# Antibody Fv mutations against a Clostridiaceae DUF4176 domain-containing protein

Target, a DUF4176 domain-containing protein from Clostridiaceae: MELLPLGSIVILKGGFKKLMIIGRKIVQGENKEFYDYLGCLYPEGDIGEEYKFIFNNKDVDKIIFRGYEDEEDEAFKKAIDRIKDIDI

Starting Fv, numbered sequentially along each chain: VH: QVQLVQSGAEVKKPGASVKVSCKASGYSSPNDRDHWVRQAPGQGLEWMGYIVGANDRKKYHQNFKDRVTMTRDTSISTAYMELSRLRSDDTAVYYCARSSFPYHPPHTANYWGQGTTVTVSS VL: DIVMSQSPSSLSASVGDRVTITCKSSQSLTRPQLTFIPLAWYQQKPGKSPKLLIYWASNRASGVPDRFSGSGSGTDFTLTISSLQPEDFATYYCQQSVEGYTFGQGTKLEIK

Computed backbone of the complex, before any changes:
């Protein structure tokens, strides 16, 4: 499944609060695990680490708003995919 | 449904350490926060700190900051709380509790373990 | 620390009574960056773990009976049980999550 654009607003499975996507392909924890998204609360925005959350495409239940997309976004997504294909 | 099952009761001497485990069954999220809360006999609830699942971010209450260590082992879905340099007034029931976003509001303890009694006596 | 003070420390009431428990914070729990108030209420029955009743000052947690309601803002918060039932014998705690996590000292409710 292709990454949603930055600024997309979603509701996660079982969730009730809207999240806004503010980051993509996040590495977290000492295990250096990849996650598709970093989100903040909507409409609050980024109010600090206590209110930011990581999740994947499979966790998304509803897309309330699809963010801005252009050729720059497509190039970024292709670059991220190439990084994942490189043997680590 | 998440269930939290804690390790059994412990009897310790002053100056020792105790490590309590909390094993989760059911779903887990990288955003889950595992809190530790204790309750001395006949007293109220005292928050000790939390650890976040995905990034091992921790926050300890000032009263425990120098003596507590919270860790997780994600391979076995288990959180740990270790309290060192035990004193008699550390005698309490120690609970683990989980905040499970997005299924529940952030920063609320939605699931609780059964509690672990720790007795510190000479 | 934000100190949470509950009143009363204990009370006795009869089945069917309306019961009110108050919780006061040492500073306002309102934050202009949040659309909710990070104040929760828990119920703890003797020998059992706590159970979440109310979150965000006034929202009932899933499975909590309608007789439980929460209200308040700023520094003053109230838990109300509109028609007390025998199973409501417990100790009730408020909890703030604005800065750290601190609980009130508890209110023990005894049924006559």
């Amino acid at each position: 499944m292709e990454l949603l654009p930055l600024g997309s607003i979603v509701i996660l499975k079982g969730g009730f609060k809207k999240l806004m996507i503010i980051g993509r392909k996040i590495v977290q924890g000492e295990n250096k695990e990849f996650y598709d998204y970093l989100g903040c609360l909507y409409p609050e925005g980024d109010i600090g680490e206590e209110y930011k959350f990581i999740f994947n495409n499979k966790d998304v239940d509803k897309i309330i708003f699809r963010g801005y997309e252009d050729e720059e976004d497509e190039a970024f997504k292709k670059a991220i995919d190439r990084i994942k294909d490189i043997d680590i | 449904q998440v269930q939290l099952v804690q390790s059994g009761a412990e009897v310790k001497k002053p100056g020792a350490s105790v490590k309590v485990s909390c094993k989760a069954s059911g779903y887990s999220s990288p955003n889950d926060r595992d809190h530790w809360v204790r309750q001395a006999p006949g007293q109220g609830l005292e928050w000790m700190g939390y650890i976040v699942g995905a990034n091992d971010r921790k926050k300890y209450h000032q009263n425990f900051k120098d003596r507590v260590t919270m860790t997780r082992d994600t391979s076995i879905s288990t959180a740990y709380m270790e309290l060192s340099r035990l004193r008699s007034d550390d005698t309490a029931v120690y609970y683990c509790a989980r905040s499970s976003f997005p299924y529940h509001p952030p920063h609320t303890a939605n699931y609780w373990g059964q509690g672990t009694t720790v007795t510190v006596s000479s | 620390d934000i100190v949470m003070s509950q009143s009363p420390s204990s009370l006795s009431a009869s089945v069917g009574d309306r019961v009110t428990i108050t919780c006061k914070s040492s500073q306002s729990l309102t934050r202009p960056q949040l659309t909710f108030i990070p104040l929760a209420w828990y119920q703890q029955k003797p020998g059992k773990s706590p159970k979440l009743l109310i979150y965000w000052a006034s929202n009932r947690a899933s499975g909590v009976p309608d007789r439980f309601s929460g209200s308040g803002s700023g520094t003053d918060f109230t838990l109300t049980i509109s028609s007390l039932q025998p199973e409501d014998f417990a100790t009730y705690y408020c909890q703030q999550s604005v800065e750290g996590y601190t609980f009130g000292q508890g209110t023990k409710l005894e049924i006559k």

All structures and binding effects described here were predicted by computation, not measured.

## Heavy Asp56Tyr

Heavy Asp56, in CDR-H2, sat near the similarly charged target Glu30. With tyrosine there, the design ranked about level with the starting Fv, which remained the incumbent. The ring only grazed target Asn31, and removing the charge apparently relieved little repulsion.

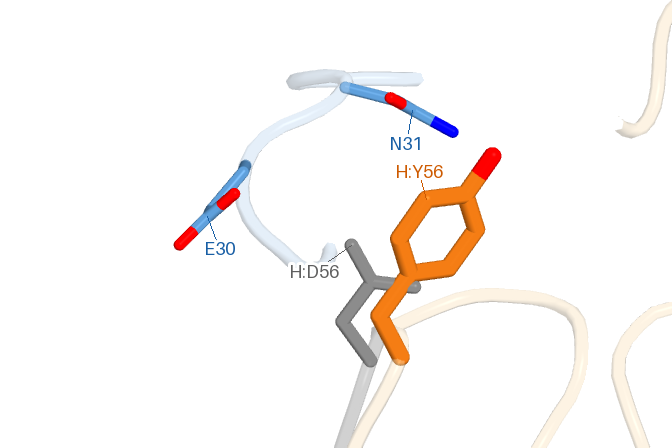
Heavy Asp56Tyr beside target Glu30 and Asn31, with the old side chain gray, the new one orange and target residues blue. Only one of the repeated predictions is pictured each time, with dashes for its possible hydrogen bonds; the description keeps to bonds found in a majority of the models.

## Light Leu34Asn

In CDR-L1, light Leu34 rested against target Ile47 and Tyr51. Asparagine left predicted binding essentially unchanged and was not kept. It made only glancing contact with target Glu44 and Ile47, suggesting that the leucine's hydrophobic packing was dispensable.

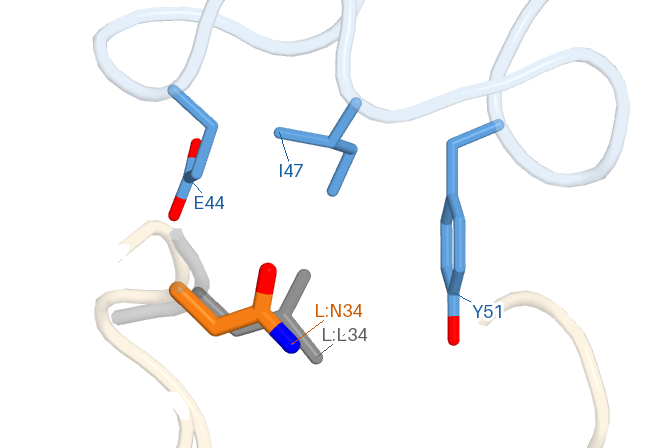
Light Leu34Asn with target Glu44, Ile47 and Tyr51.

## Light Phe36Val

Light Phe36, also in CDR-L1, lay against target Leu41 and Tyr51. The valine design was predicted to bind more weakly than the incumbent. Valine merely brushed target Lys17 and Glu44, and was probably too short to reach the surface the ring had covered.

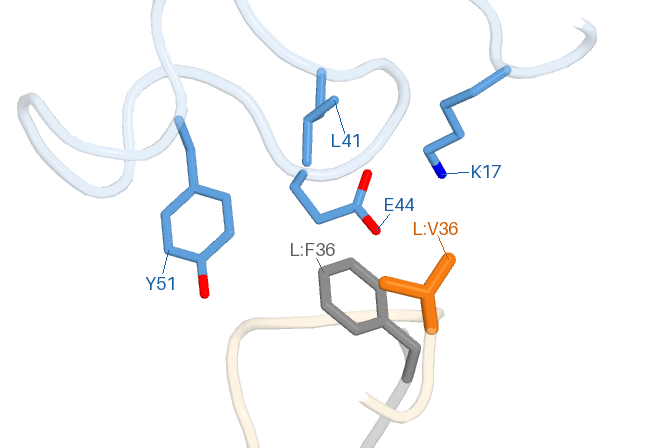
Light Phe36Val among target Lys17, Leu41, Glu44 and Tyr51.

## Heavy Phe101Lys and light Thr35Lys

Heavy Phe101, in CDR-H3, contacted target Leu19 and Phe53. Light Thr35, in CDR-L1, hydrogen-bonded to target Lys17 and Glu44 and leaned on target Pro43 and Glu44. With lysine at both positions, the design ranked far lower.

No reliable binding pose emerged, so new contacts could not be assigned. Charge in a hydrophobic patch or disruption of the threonine's hydrogen bonds could each have contributed.

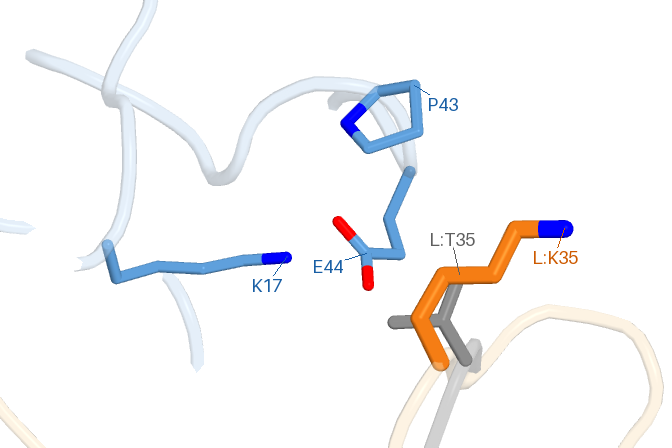
Light Thr35Lys with target Lys17, Pro43 and Glu44.

## Heavy Tyr103Pro

Heavy Tyr103, in CDR-H3, lay along target Lys13 and Gly14. Proline came out about even in the prediction, and the incumbent stayed. It still touched target Gly14, while heavy Arg33 lost its hydrogen bond to the backbone of target Glu50. The aromatic ring seemed to add little here.

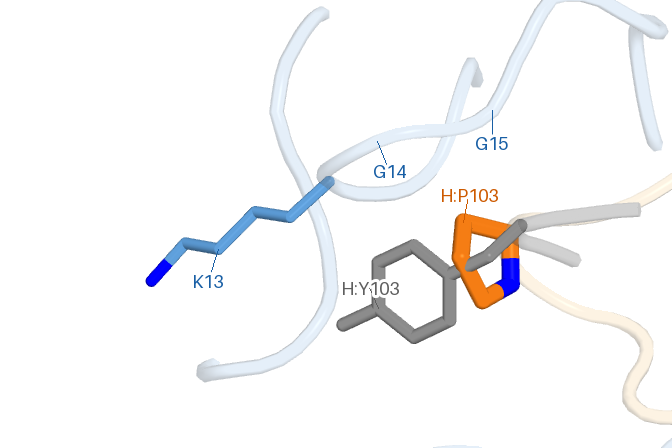
Heavy Tyr103Pro beside target Lys13, Gly14 and Gly15.

## Heavy Phe101His and light Leu34Ile

This design changed heavy Phe101, which touched target Leu19 and Phe53, along with light Leu34, which touched target Ile47 and Tyr51. It was expected to be a weaker binder. Histidine found no lasting target contact, while isoleucine met target Glu44 and Ile47. Loss of the phenylalanine's packing was a plausible cause, though neither mutation was tested alone.

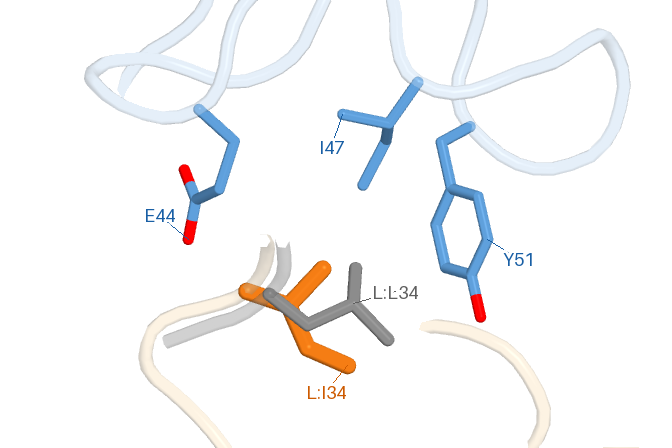
Light Leu34Ile with target Glu44, Ile47 and Tyr51.

## Heavy Pro30Trp

Heavy Pro30, in CDR-H1, nestled against target Tyr35 and Ile54. Tryptophan came out behind in the prediction. It retained only the Ile54 contact, and heavy Arg33 lost its bond to the target Glu50 backbone. The compact, rigid proline may have fitted this surface better than a bulky indole.

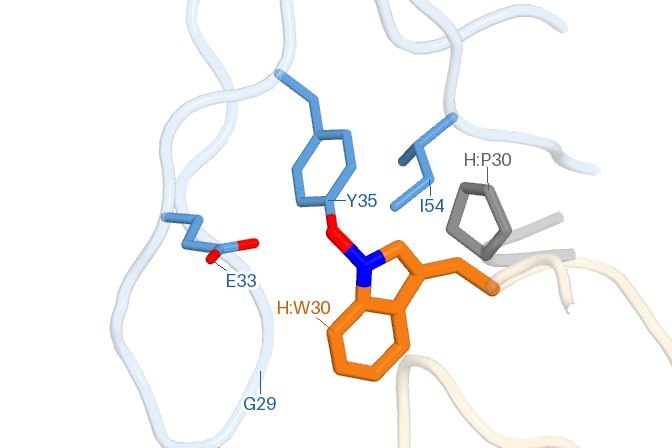
Heavy Pro30Trp near target Gly29, Glu33, Tyr35 and Ile54.

## Heavy Pro102Tyr

In CDR-H3, heavy Pro102 touched target Leu12. The tyrosine design was predicted to bind worse. It gained a backbone-to-backbone hydrogen bond with target Gly15 and a hydrogen bond to target Asp59, but left Leu12. The polar gains perhaps could not offset the loss of nonpolar packing and loop rigidity.

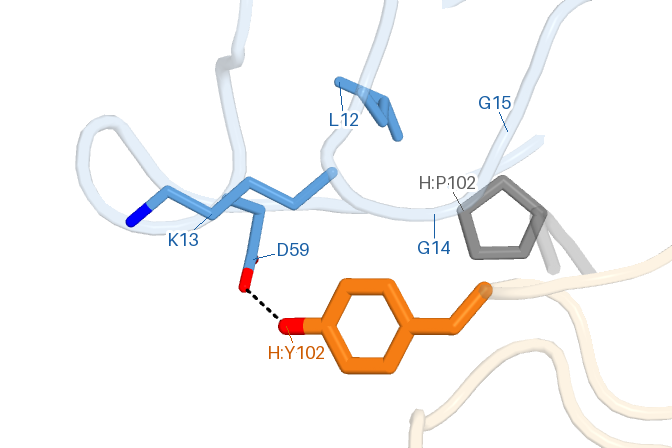
Heavy Pro102Tyr with target Leu12, Gly15, Asp59 and neighboring residues.

## Heavy Asn55Tyr

Heavy Asn55, in CDR-H2, lay against target Gln28 and hydrogen-bonded to it. Tyrosine made no appreciable difference to the ranking and was not adopted. It touched Gln28 without the hydrogen bond, and heavy Arg33 lost its bond to the target Glu50 backbone. Packing by the ring may have roughly balanced those losses.

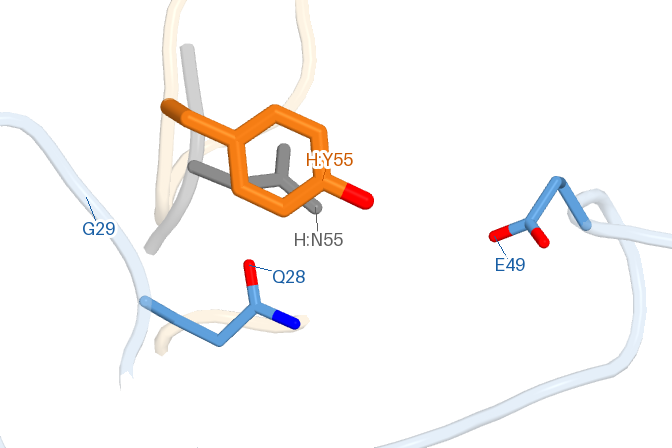
Heavy Asn55Tyr with target Gln28, Gly29 and Glu49.

## Heavy Phe101His and light Leu34Phe

Histidine again replaced heavy Phe101 beside target Leu19 and Phe53, now with phenylalanine replacing light Leu34 beside target Ile47 and Tyr51. The pair ranked lower than the incumbent.

Light Phe34 preserved the leucine's contacts, but heavy His101 only skimmed target Leu12. Bonding around target Glu50 also shifted, with heavy Lys59 taking over the salt bridge from heavy Arg33. Both histidine designs had lost packing at heavy position 101, suggesting that the more polar ring suited that patch poorly.

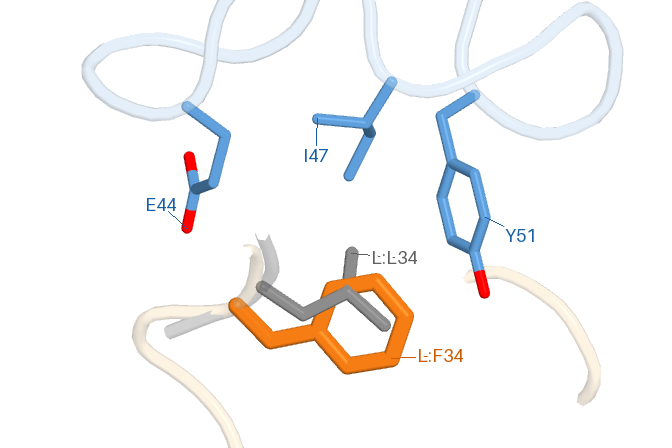
Light Leu34Phe beside target Glu44, Ile47 and Tyr51.

## Heavy Tyr103Glu

Heavy Tyr103, resting on target Lys13 and Gly14, was next changed to glutamate. This design was predicted to bind more tightly and became the incumbent.

Glutamate scarcely touched either residue, while heavy Pro106 gained contact with target Tyr51. Since proline had been neutral, removing the aromatic ring was unlikely to be the whole explanation. Attraction to target Lys13 may have helped, although no salt bridge appeared.

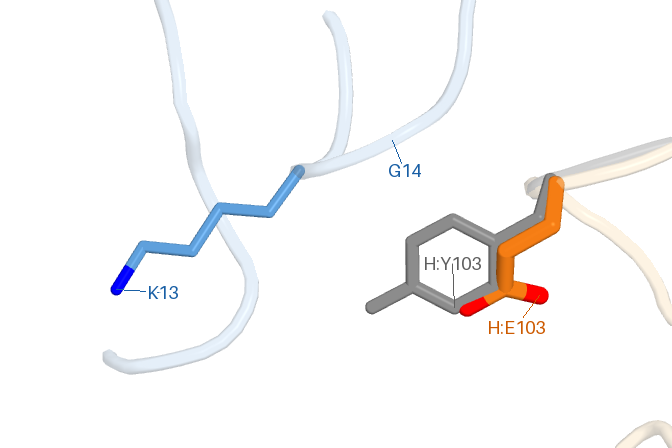
Heavy Tyr103Glu with target Lys13 and Gly14.

## Heavy Phe101Val

In the new incumbent, heavy Phe101 sat among target Leu19, Leu41 and Phe53. Valine came out far behind in the prediction. It reached only Phe53, and heavy Pro102 lost contact with target Gly15, although light Trp56 picked up target Lys17. This single mutation gave the clearest sign that the patch called for a large hydrophobic side chain.

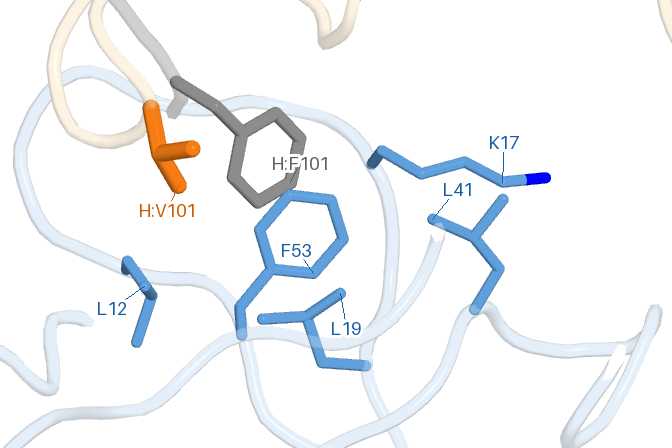
Heavy Phe101Val among target Leu12, Lys17, Leu19, Leu41 and Phe53.

## Heavy Asn55Phe and light Gln33Asp

Heavy Asn55 hydrogen-bonded to target Gln28, and light Gln33, in CDR-L1, touched target Ile47. The design carrying both mutations was expected to be a stronger binder and took over as incumbent.

Heavy Phe55 spread across target Ile26, Gln28, Leu38 and Ile54, with a backbone hydrogen bond to Gln28. Heavy Ala54 also reached target Ile54, while heavy Arg33 lost its salt bridge to target Glu50. Light Asp33 stayed against target Ile47. Burial of nonpolar strand surface plausibly helped, and the earlier tyrosine's hydroxyl may have hindered the same fit. However, the two mutations' contributions were not separated.

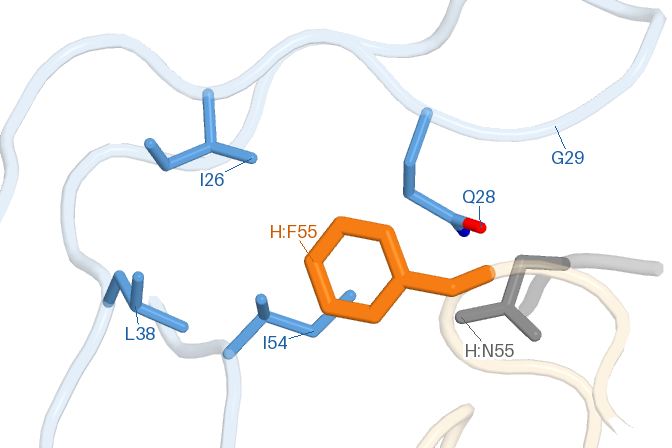
Heavy Asn55Phe with target Ile26, Gln28, Gly29, Leu38 and Ile54.

## Heavy Phe55Leu and light Asp33Ile

Heavy Phe55 covered target Ile26, Gln28, Leu38 and Ile54, while light Asp33 met target Ile47. With leucine and isoleucine in their respective places, the design was predicted to bind worse.

Heavy Leu55 held only target Ile54, light Ile33 grazed target Glu44 and Ile47, and light Leu34 lost its Ile47 contact. Reduced packing on either chain could have been responsible.

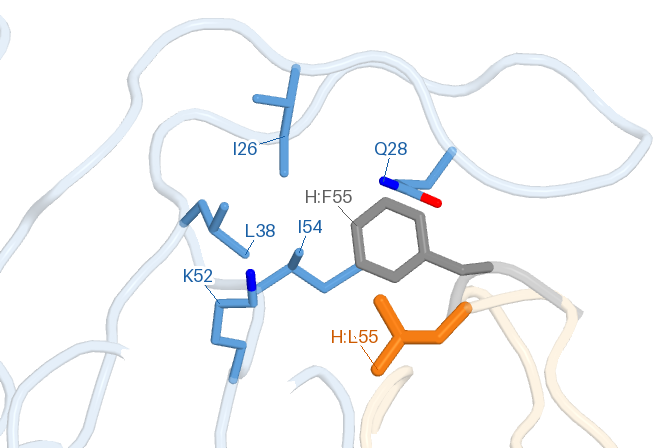
Heavy Phe55Leu with target Ile26, Gln28, Leu38, Lys52 and Ile54.

## Heavy Pro102Leu

Heavy Pro102 now contacted target Leu12 and Gly15. Changing it to leucine gave a design that ranked lower. Leucine retained Leu12 and formed a backbone-to-backbone hydrogen bond with Gly15, but heavy Tyr50 lost its bond to target Glu50 amid gains elsewhere. With tyrosine also unfavorable, proline's restraint on the loop seemed the likeliest explanation.

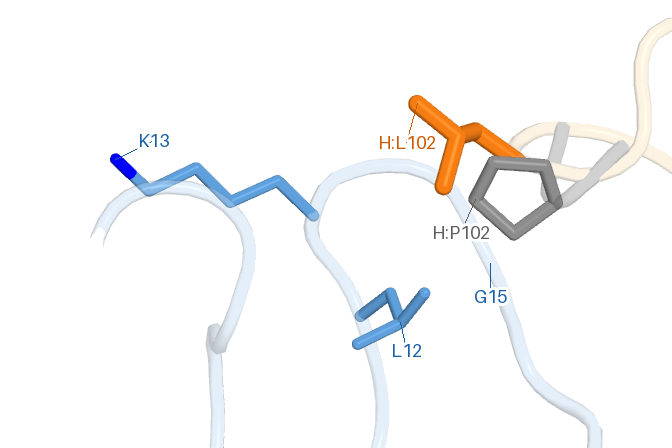
Heavy Pro102Leu beside target Leu12, Lys13 and Gly15.

## Heavy Pro30Trp and light Tyr55Ile

Heavy Pro30 lay against target Tyr35 and Ile54, and light Tyr55, a framework residue, touched target Phe16. Mutating both gave a design predicted to bind far more weakly.

Both replacements kept those contacts, and tryptophan added a hydrogen bond to target Tyr35. However, heavy Ala54 lost its contact with target Ile54, heavy Phe55 its bond to target Gln28, and heavy Arg57 its salt bridge to target Glu49. Tryptophan, already unfavorable alone, may have disturbed CDR-H2, but the light mutation's share remained unknown.

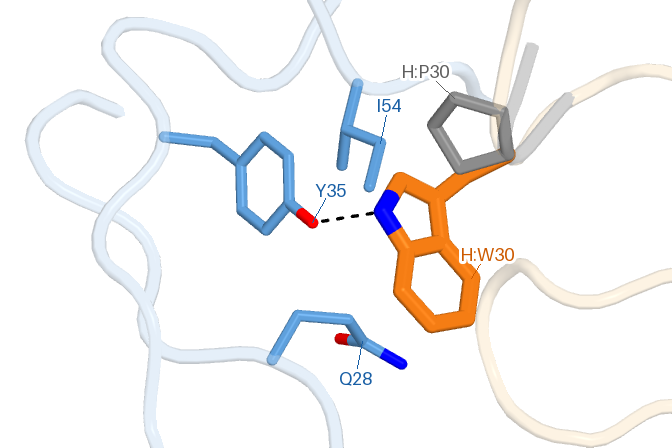
Heavy Pro30Trp with target Gln28, Tyr35 and Ile54.

## Heavy Pro106Ala

Heavy Pro106, in CDR-H3, leaned on target Tyr51. Alanine came out ahead in the prediction and was carried forward.

It hardly touched Tyr51, but heavy Arg33 regained its salt bridge with target Glu50, heavy Phe101 reached target Leu12, and heavy Pro102 reached target Gly14. Heavy His107 stopped packing against target Glu50. Releasing this proline's constraint may have let the rest of the loop settle more favorably.

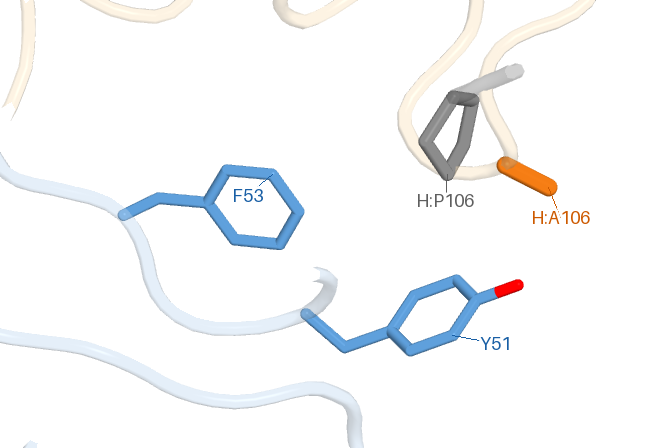
Heavy Pro106Ala with target Tyr51 and Phe53.

## The final design and the target's preferences

The best design combined heavy Asn55Phe, Tyr103Glu and Pro106Ala with light Gln33Asp. It ranked far higher than the starting Fv, and its interface was modelled with confidence.

Final sequence: VH: QVQLVQSGAEVKKPGASVKVSCKASGYSSPNDRDHWVRQAPGQGLEWMGYIVGAFDRKKYHQNFKDRVTMTRDTSISTAYMELSRLRSDDTAVYYCARSSFPEHPAHTANYWGQGTTVTVSS VL: DIVMSQSPSSLSASVGDRVTITCKSSQSLTRPDLTFIPLAWYQQKPGKSPKLLIYWASNRASGVPDRFSGSGSGTDFTLTISSLQPEDFATYYCQQSVEGYTFGQGTKLEIK

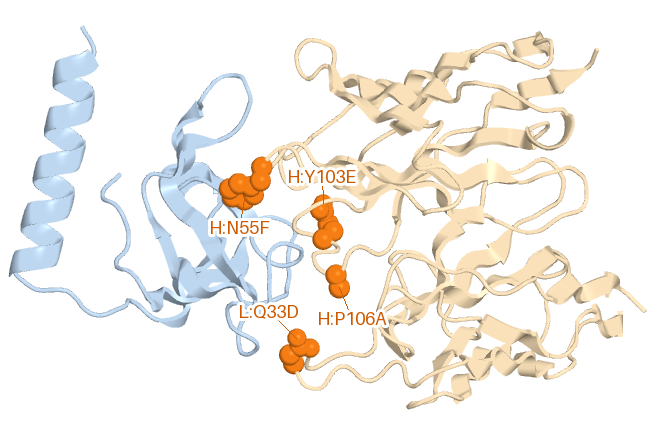
The whole final complex, with the target pale blue, the binder pale orange and side chains that differ from the start as orange spheres.

The predictions favored large nonpolar rings on the target's strands: heavy Phe101 on target Leu19 and Phe53, light Phe36 on target Leu41, and heavy Phe55 on target Ile26, Leu38 and Ile54, the last tested alongside light Asp33. They preferred proline at heavy positions 30 and 102, alanine at heavy 106, and glutamate at heavy 103, near target Lys13.

Polar contacts completed the modelled interface, with heavy Arg33 and His107 at target Glu50 and light Thr35 at target Lys17 and Glu44, though none was mutated alone. Heavy position 56 tolerated tyrosine and light position 34 tolerated asparagine, without gain. The predictions disfavored smaller or polar replacements for heavy Phe101, shortening light Phe36, and bulky replacements for heavy Pro30 or Pro102, even when these added hydrogen bonds.